The binder covered a surface of an archaeal flavin reductase family protein (from a Candidatus Bathyarchaeota archaeon) made up of one face of a helix, several neighbouring loops and a short stretch of strand. All structures and outcomes described here came from computation, with no experimental measurement of binding.

Target sequence: MKKIEVPTFRFLEETIKRMDQPGLLLVSGTSKQANVMTIGWGLPGILWGRPFFIVAVRPSRYTYQFIEETGDFTVNVPRRGMEEIVSYCGTVSGRDHNKFKEKGLTLLPSGHVKSPMIEECIIHYECKVAYKIKVVKEDLPSAIISSCYPRGDYHTLYFGEIISVHADENLNLEKD

Starting binder, a 79-residue minibinder: RTVEERFEDAFVRLFPAVERAAKSGSPELRALAKEYRELLVTKVGRMAFHGMLDEASEEEAIAEMEESRRRLEALARRQ

The two are predicted to dock like this:
Amino acid sequence: MKKIEVPTFRFLEETIKRMDQPGLLLVSGTSKQANVMTIGWGLPGILWGRPFFIVAVRPSRYTYQFIEETGDFTVNVPRRGMEEIVSYCGTVSGRDHNKFKEKGLTLLPSGHVKSPMIEECIIHYECKVAYKIKVVKEDLPSAIISSCYPRGDYHTLYFGEIISVHADENLNLEKD
Amino acid sequence: RTVEERFEDAFVRLFPAVERAAKSGSPELRALAKEYRELLVTKVGRMAFHGMLDEASEEEAIAEMEESRRRLEALARRQ
């Protein structure tokens, strides 16, 4: 499908909806070596007068080292029918699996970041990391620690400035 | 092995069994595959990427995935 550049928040509502179900695909790396994981937490919005996509990544996830190395990432909104692929990418580690090959995912070069996009997805956010912070245990309610951090491994929040957004030409959100 | 490693292993073993059963000519296998696909796509997938797990919930999911795989394989042998 041909990709066209769109206004930064043209698809904000749909992006948030699909992040909750079935999740979004986070990619970092280069065209030669990239990794993908599923994210269900993220905050697109405005910070420092610029558009951002804040994403949460545990240090234990394989993708963490890719973001640390490249300083960028893409967020890819899955097409309807990709739910099994999204579940797989969120459960299986890329340390032992080439998830792109296993699930037939095609890497497209990004225009402004090192990290590639996933062609099969419908909306793509190209993001450069401007800031990061680790979630601090002492600042969290005990209920959140118990439900989200029973073994520690507190998320790093990566503040990705949105440099560019692409979407499928003639996108039909009800069918795609 | 850690709970996380056992969770991934159970998922990796169940996933292809569900895929095979979903393509079966057997209506019983396809019906069971539909049930376990729901387990993989919604319950287990969401536990993994939403980070809303405690160890008891992870152990329960592992046991459920392992039982699901055993049931699929047993039914497939009867076909």
């Amino acid at each position: 499908m041909k990709k066209i550049e769109v206004p930064t928040f043209r698809f904000l509502e749909e992006t948030i909806k699909r992040m909750d179900q079935p999740g979004l695909l986070l990619v970092s790396g280069t065209s030669k070596q990239a990794n993908v994981m599923t994210i269900g937490w993220g905050l697109p919005g405005i910070l420092w007068g610029r558009p951002f996509f804040i994403v949460a990544v545990r240090p234990s996830r394989y993708t963490y080292q890719f973001i640390e190395e490249t300083g960028d990432f893409t967020v890819n909104v899955p097409r309807r029918g990709m739910e099994e692929i999204v579940s797989y990418c969120g459960t299986v580690s890329g340390r032992d699996h080439n998830k792109f090959k296993e699930k037939g995912l095609t890497l497209l070069p990004s225009g402004h970041v090192k990290s590639p996009m996933i062609e099969e997805c419908i909306i793509h956010y190209e993001c450069k990391v401007a800031y990061k912070i680790k979630v601090v245990k002492e600042d969290l309610p005990s209920a959140i620690i118990s439900s989200c951090y029973p073994r520690g491994d507190y998320h790093t929040l990566y503040f990705g400035e949105i440099i560019s957004v692409h979407a499928d030409e003639n996108l039909n959100l009800e069918k795609d | 092995r850690t709970v996380e490693e056992r969770f991934e292993d159970a998922f990796v073993r169940l996933f292809p069994a569900v895929e095979r059963a979903a393509k079966s000519g057997s209506p019983e296998l396809r019906a069971l595959a539909k049930e376990y696909r729901e387990l993989l796509v919604t319950k287990v997938g969401r536990m993994a990427f939403h980070g809303m797990l405690d160890e008891a919930s992870e152990e329960e999911a592992i046991a459920e995935m392992e039982e699901s795989r055993r049931r699929l394989e047993a039914l497939a042998r009867r076909q």

In the starting model, the binder's first helix lay along target Tyr88, Thr91 and Val92. Its second helix ran from target Glu83 and Glu84 to the region formed by target Asp20 to Gly23 and Thr38 to Trp41. Binder Glu4 and Glu58, from the first and third helices, formed salt bridges with target Arg151. A script chose the edits, and each variant was built on the running best and compared with it.

## Variant 1

p.Glu8Asp gave a much poorer predicted binder than the starting design. Glu8, in the binder's first helix, had rested against target Val92 and Ser93 and hydrogen-bonded to the Ser93 backbone. With aspartate, the binder could not be placed reliably. The charge was unchanged, which suggested that reaching this backbone required the extra methylene of glutamate. The starting design was retained.

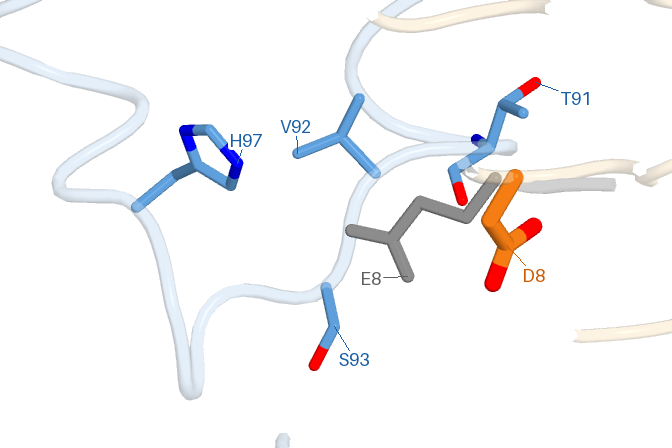
The p.Glu8Asp site with target Thr91, Val92, Ser93 and His97, showing the old side chain in gray, the new one in orange and target residues in blue. Only one of the repeated predictions is pictured each time, with dashes for its possible hydrogen bonds; the text counts only contacts that most of the models share.

## Variant 2

p.Val12Leu + p.Thr42Tyr produced a large predicted gain. In the binder's first helix, Val12 had touched only target Val92, whereas the longer leucine also reached Tyr88 and His97. In the second helix, Tyr42 met target Gln21, where threonine had made no consistent contact. Binder Arg37 also gained a salt bridge to target Glu83, and binder Glu19 no longer sat close to the like charge of target Glu84. Both larger side chains plausibly buried more surface, but their contributions could not be separated. Both edits entered the running best.

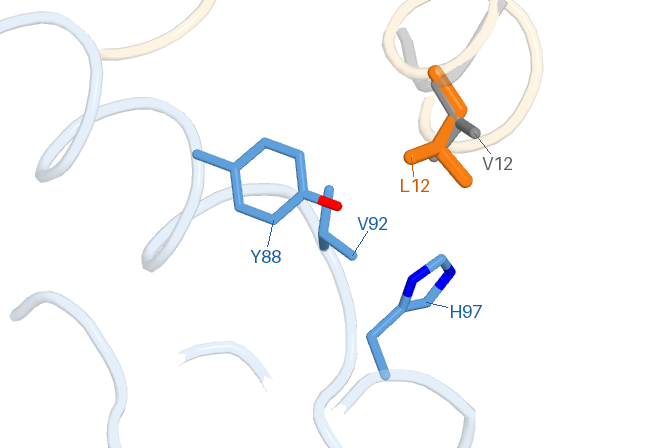
The p.Val12Leu site beside target Tyr88, Val92 and His97.

## Variant 3

With p.Phe49Leu, the design was more likely to bind, by the model, and became the running best. In the binder's second helix, Phe49 had lain against target Pro22, Gly23, Thr38, Ile39 and Gly40. Leucine kept all but Thr38, and the adjacent binder His50 gained hydrogen bonds to target Asp20 and Trp41. A nonpolar side chain less rigid than an aromatic ring may have settled more easily against this glycine-rich surface.

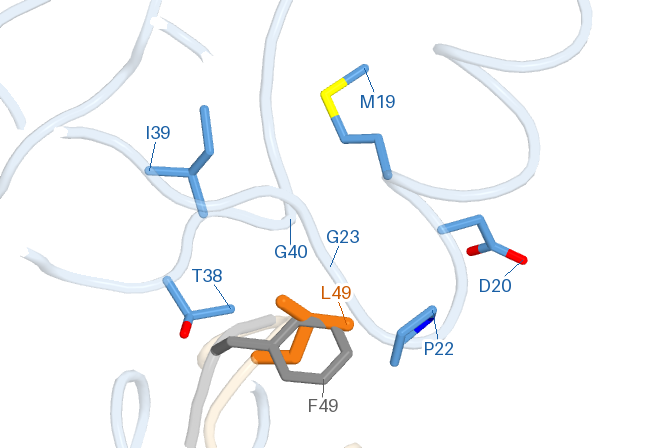
The p.Phe49Leu site with target Pro22, Gly23, Thr38, Ile39 and Gly40.

## Variant 4

p.Glu8Asp + p.Glu58Asp scored far below the running best and was discarded. Binder Asp8 lost the contact with target Val92 and the hydrogen bond to the Ser93 backbone, and only grazed Thr91. Binder Asp58 preserved the salt bridge to target Arg151, although binder Glu4 and His50 no longer rested against target Arg151 and Asp20, respectively. Given variant 1, the shortening at position 8 was the likelier cause.

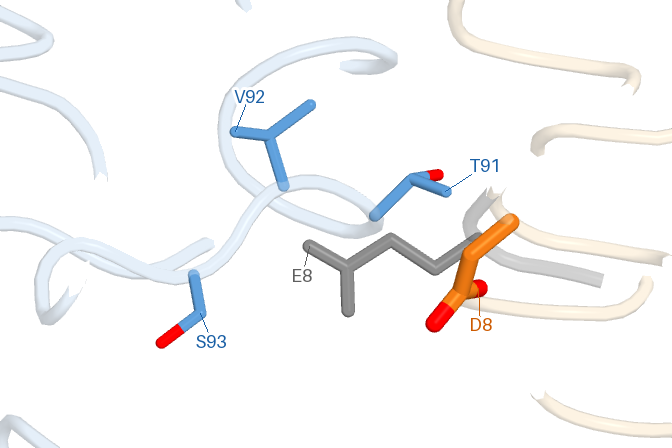
The p.Glu8Asp site with target Thr91, Val92 and Ser93.

## Variant 5

p.Val41Ile left predicted binding essentially unchanged. In the binder's second helix, isoleucine lay against target Glu83 and Glu84 just as valine had. Both are branched and nonpolar, and the added methyl group found no new partner. The running best kept valine.

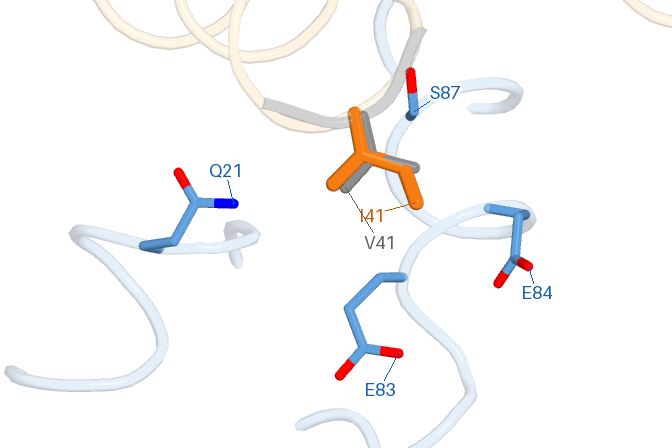
The p.Val41Ile site among target Gln21, Glu83, Glu84 and Ser87.

## Variant 6

A predicted loss followed p.Leu49Glu + p.Gly51Phe. Binder Glu49 touched target Thr38 and Gly40 but gave up leucine's contacts with Pro22, Gly23 and Ile39. In the loop after the binder's second helix, Phe51 leaned on target Arg58, which glycine had only skimmed. Binder His50 lost its interactions with target Asp20. A carboxylate on a largely nonpolar patch and a bulky residue in place of a flexible glycine could each have been costly. Neither edit was kept.

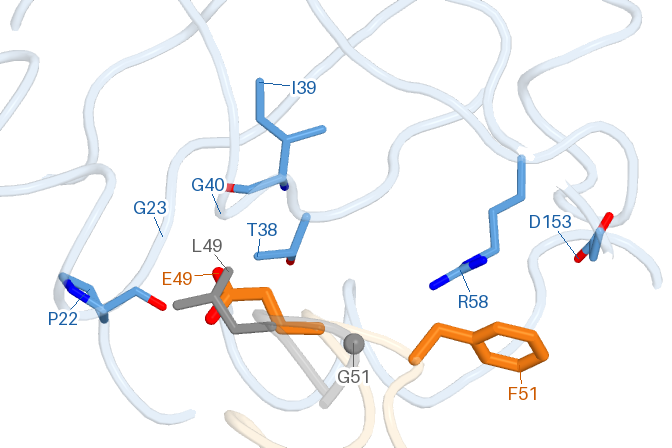
The p.Leu49Glu + p.Gly51Phe sites with target Pro22, Gly23, Thr38, Ile39, Gly40 and Arg58.

## Variant 7

p.Glu4Ile + p.Phe11Leu made the design far less likely to bind, by the model. In the binder's first helix, Glu4 had formed a salt bridge with target Arg151, and Phe11 had covered target Tyr88, Thr91 and Val92. Isoleucine cannot form that bridge, and leucine offers less surface than a phenyl ring. No dependable arrangement of the complex emerged, so the loss could not be traced to either edit, and both were dropped.

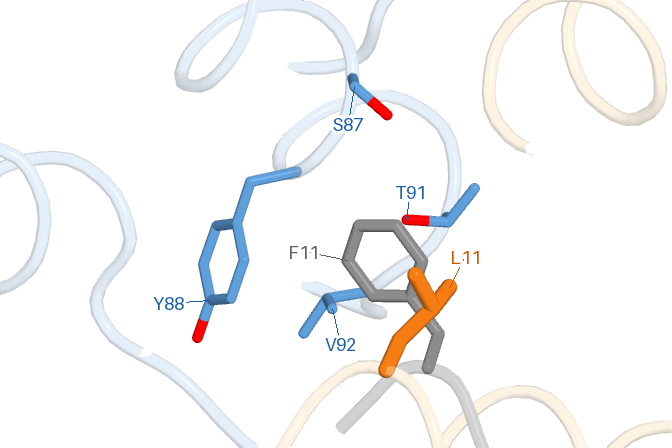
The p.Phe11Leu site with target Ser87, Tyr88, Thr91 and Val92.

## Variant 8

p.Arg37Tyr + p.Leu40Ile yielded a poorer predicted binder and was not adopted. In the binder's second helix, Tyr37 still touched target Glu84 but lacked arginine's salt bridges to Glu83 and Glu84. Binder Ile40 retained leucine's hydrogen bond to target Ser87, which came from the binder's main chain. Removing a positive charge from beside this acidic pair was the more evident explanation, though a β-branched residue at position 40 might also have suited the helix less well.

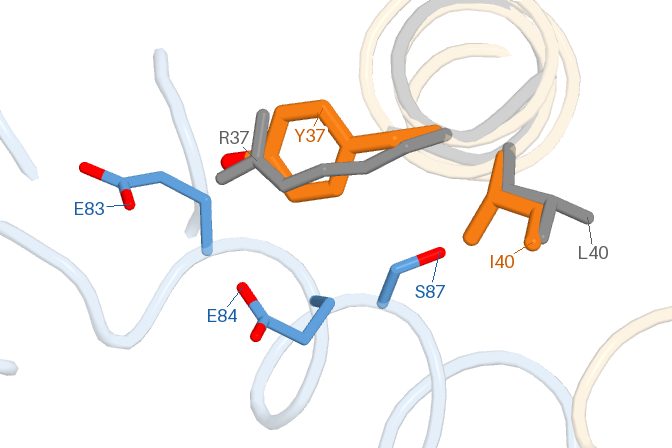
The p.Arg37Tyr + p.Leu40Ile sites with target Glu83, Glu84 and Ser87.

## Variant 9

p.Leu12His brought a large predicted loss. Like leucine, binder His12 contacted target Tyr88, Val92 and His97, and it even added a hydrogen bond to Tyr88, so the contacts alone did not explain the result. One possibility was that burying a polar ring cost more than the hydrogen bond returned. Leucine stayed in the running best.

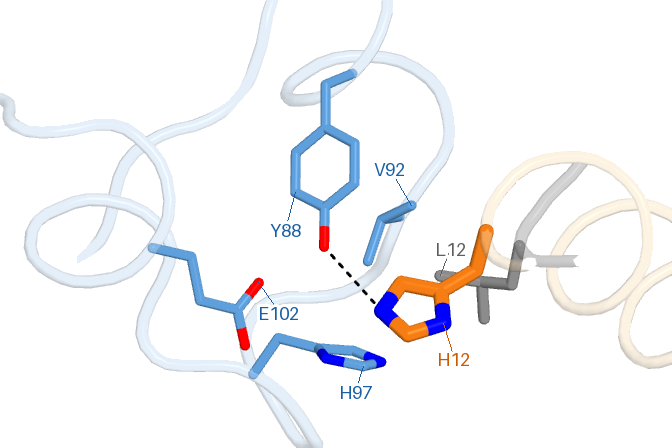
The p.Leu12His site with target Tyr88, Val92, His97 and Glu102.

## Variant 10

p.Val41Thr + p.Tyr42Ala scored below the running best. Binder Thr41 remained against target Glu83 and Glu84, but with a hydroxyl in place of a methyl group. Binder Ala42 lost tyrosine's contact with target Gln21, and binder His50 no longer rested against target Asp20. Both edits removed nonpolar surface from the second helix, and either could have been responsible. Neither was carried forward.

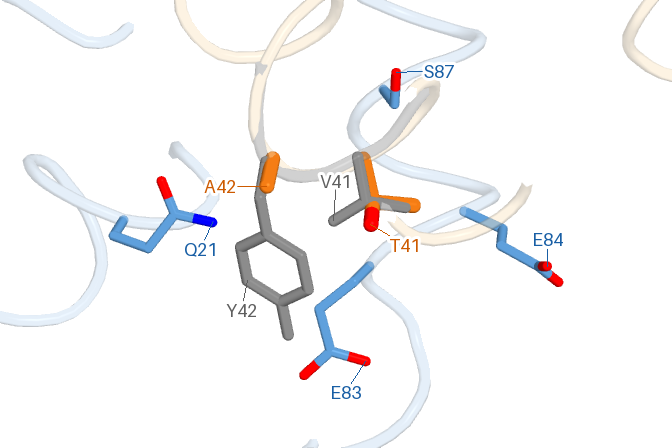
The p.Val41Thr + p.Tyr42Ala sites with target Gln21, Glu83, Glu84 and Ser87.

## Variant 11

The pair p.Glu8Arg + p.His50Asn resulted in a much poorer predicted binder. Binder Arg8 lay against target Thr91, without glutamate's hold on Val92 and the Ser93 backbone. At the end of the binder's second helix, His50 had hydrogen-bonded to target Asp20 and Trp41 and touched Gly40, whereas the smaller asparagine only brushed Trp41 and Arg58. Binder Leu49 gained contact with target Thr38, which apparently did not offset the hydrogen bonds lost at both sites. The running best was unchanged.

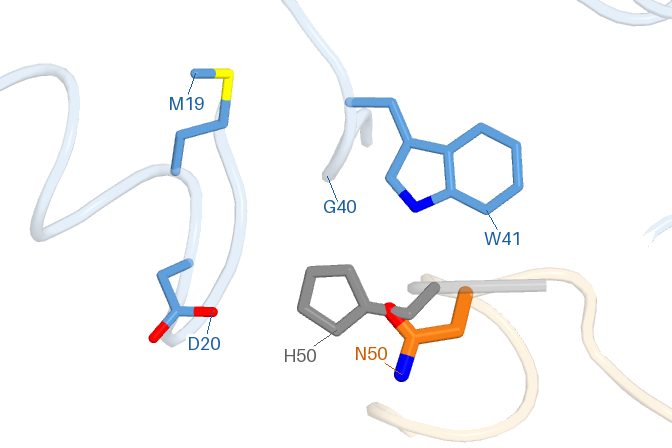
The p.His50Asn site with target Met19, Asp20, Gly40 and Trp41.

## Variant 12

For p.Phe11Tyr + p.Gly51Val, the outcome was a large predicted loss. Binder Tyr11 kept phenylalanine's contacts with target Tyr88, Thr91 and Val92 and added hydrogen bonds to Ser87 and the Tyr88 backbone. Binder Val51 made firmer contact with target Trp41 than glycine had. These added contacts did not account for the loss. The cost of burying a hydroxyl, or strain in a loop deprived of its glycine, might have outweighed them. Both edits were discarded.

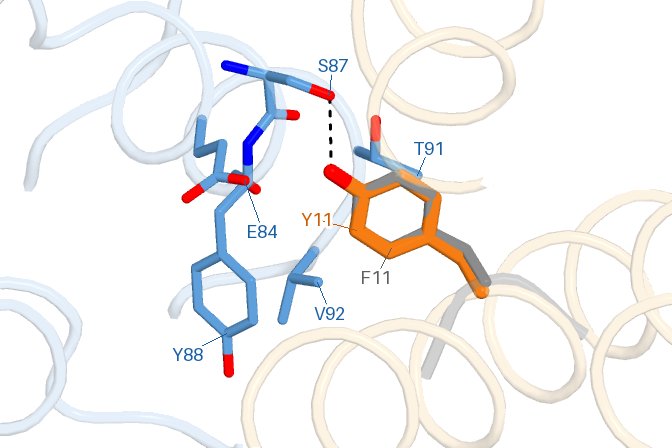
The p.Phe11Tyr site with target Glu84, Ser87, Tyr88, Thr91 and Val92.

## Variant 13

p.Val41Ile + p.Leu49Met gave a better predicted binder, and both edits joined the running best. Binder Ile41 touched target Glu83 and Glu84, as valine had. Binder Met49 kept leucine's contacts with target Pro22, Gly23, Ile39 and Gly40 and also reached Thr38, although binder His50 lost hydrogen bonding to target Asp20. Because p.Val41Ile alone had been neutral in variant 5, methionine probably supplied the gain. Its unbranched nonpolar chain could span the same patch as the original phenylalanine with more freedom to adapt.

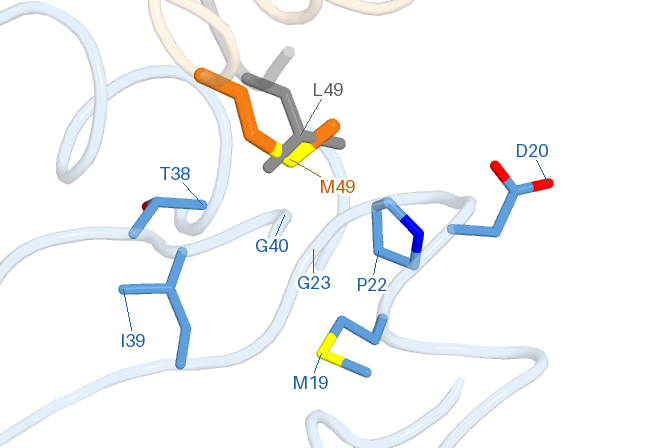
The p.Leu49Met site with target Pro22, Gly23, Thr38, Ile39 and Gly40.

## Variant 14

p.Leu40Glu + p.His50Trp scored far below the running best and was set aside. Binder Leu40 had hydrogen-bonded through its main chain to target Ser87, and binder His50 had lain against target Trp41 and hydrogen-bonded to it. The variant's position on the target was too uncertain for new contacts to be read. Glutamate may have disturbed the second helix or been repelled by the nearby acidic target residues, and tryptophan may have been too bulky.

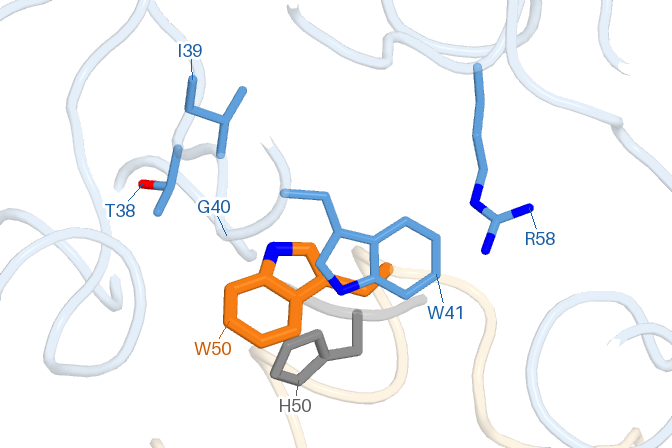
The p.His50Trp site with target Thr38, Ile39, Gly40, Trp41 and Arg58.

## Variant 15

With p.Phe11Lys + p.Arg46Ala, the design was much less likely to bind, by the model, and neither edit was kept. Lysine replaced the binder ring that had covered target Tyr88, Thr91 and Val92 with a charged chain. In the binder's second helix, alanine removed the side chain that had formed a salt bridge with target Asp20 and hydrogen bonds to its backbone and to Gln21. No reliable binding mode was found, and either change could have been sufficient.

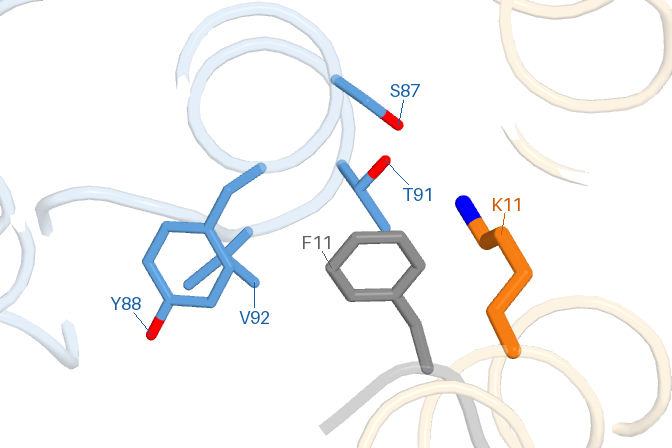
The p.Phe11Lys site with target Ser87, Tyr88, Thr91 and Val92.

## Variant 16

A large predicted loss accompanied p.Glu8Lys + p.His50Phe. Binder Lys8 touched target Thr91 instead of Val92 and the Ser93 backbone. Binder Phe50 spread across target Thr38 to Trp41 and made a main-chain hydrogen bond to target Arg58, but lost histidine's hydrogen bond to Trp41. Binder Glu4 and Phe7 also lost contact with target Arg151 and Thr91, respectively. This suggested a loosened first helix, although the edits were not tested separately. The running best kept Glu8 and His50.

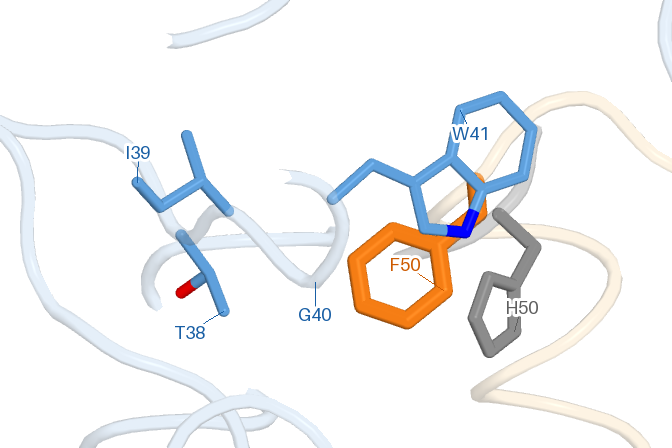
The p.His50Phe site with target Thr38, Ile39, Gly40 and Trp41.

## Variant 17

p.Ile41Asn made a poorer predicted binder and was not retained. Binder Asn41 still lay against target Glu83 and Glu84, but binder Arg37 lost its salt bridge to Glu83. Together with the similar performance of valine and isoleucine and the loss in the variant carrying threonine, this suggested that position 41 favored a nonpolar side chain, perhaps to cover the aliphatic parts of the glutamates.

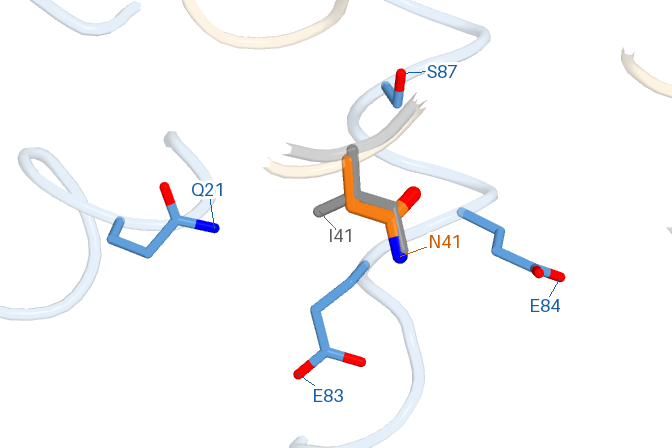
The p.Ile41Asn site among target Gln21, Glu83, Glu84 and Ser87.

## Variant 18

p.Met49Gln + p.Glu58Gln scored below the running best, and both edits were dropped. Binder Gln49 hydrogen-bonded to the backbone of target Met19 and Asp20, but kept only Gly40 among methionine's partners. Binder Gln58, being neutral, lost the salt bridge to target Arg151. The contact of binder Glu4 with Arg151 loosened, and the bridge from binder Arg37 to target Glu83 disappeared. The new hydrogen bonds apparently did not compensate for the combined loss of nonpolar contact and charge pairing.

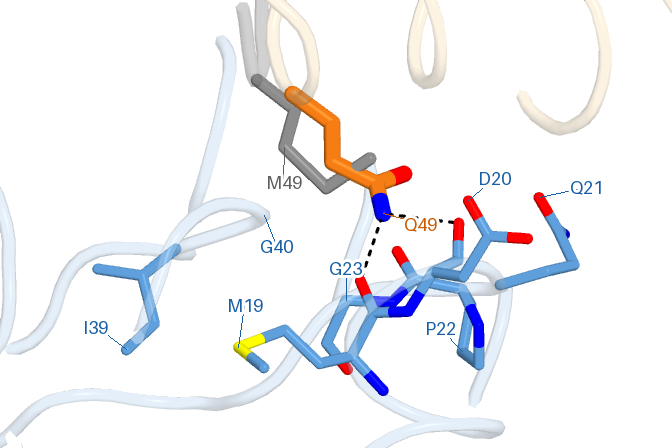
The p.Met49Gln site with target Met19, Asp20, Pro22, Gly23, Ile39 and Gly40.

## The final design

Variant 13 was the best overall, carrying p.Val12Leu + p.Val41Ile + p.Thr42Tyr + p.Phe49Met relative to the start. It was a far better predicted binder than the starting design, and its interface was modelled with confidence.

Final sequence: RTVEERFEDAFLRLFPAVERAAKSGSPELRALAKEYRELLIYKVGRMAMHGMLDEASEEEAIAEMEESRRRLEALARRQ

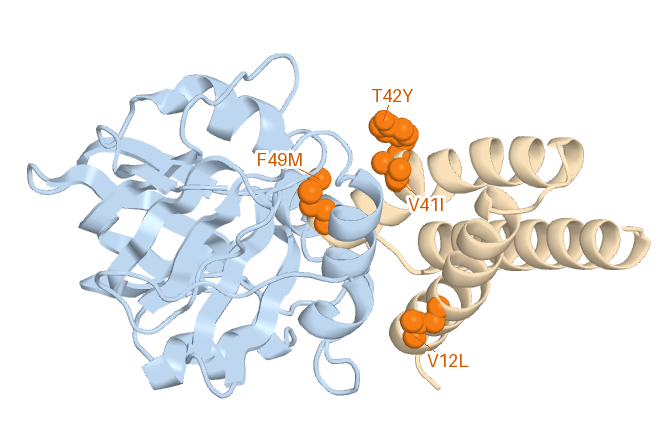
The whole final complex, with the target in pale blue, the binder in pale orange and side chains that differ from the start as orange spheres.

## What the predictions favored

In the binder's first helix, the predictions favored nonpolar side chains over target Tyr88, Thr91 and Val92, supplied by Phe7, Phe11, Leu12 and Phe15, and a glutamate at position 8 to reach the target Ser93 backbone. In the second helix, they favored methionine, ahead of leucine and then phenylalanine, at position 49 against target Pro22, Gly23 and Thr38 to Gly40. Valine or isoleucine suited position 41, and the best design placed Tyr42 against target Gln21 and His50 against target Trp41.

Complementary charges accompanied these patches: binder Arg37 with target Glu83 and Glu84, binder Arg46 with target Asp20, binder Glu19 with target Lys103, and binder Glu4 and Glu58 with target Arg151.

The clearest changes to avoid, each tested alone, were aspartate at binder position 8, histidine at 12 and asparagine at 41. Paired edits also argued, less directly, against a positive charge at 8, a polar residue at 49, removal of the salt bridges, and replacement of Phe11, His50 or the loop's Gly51. Extra hydrogen bonds were no assurance of a predicted gain, particularly when they brought a polar group into a nonpolar contact.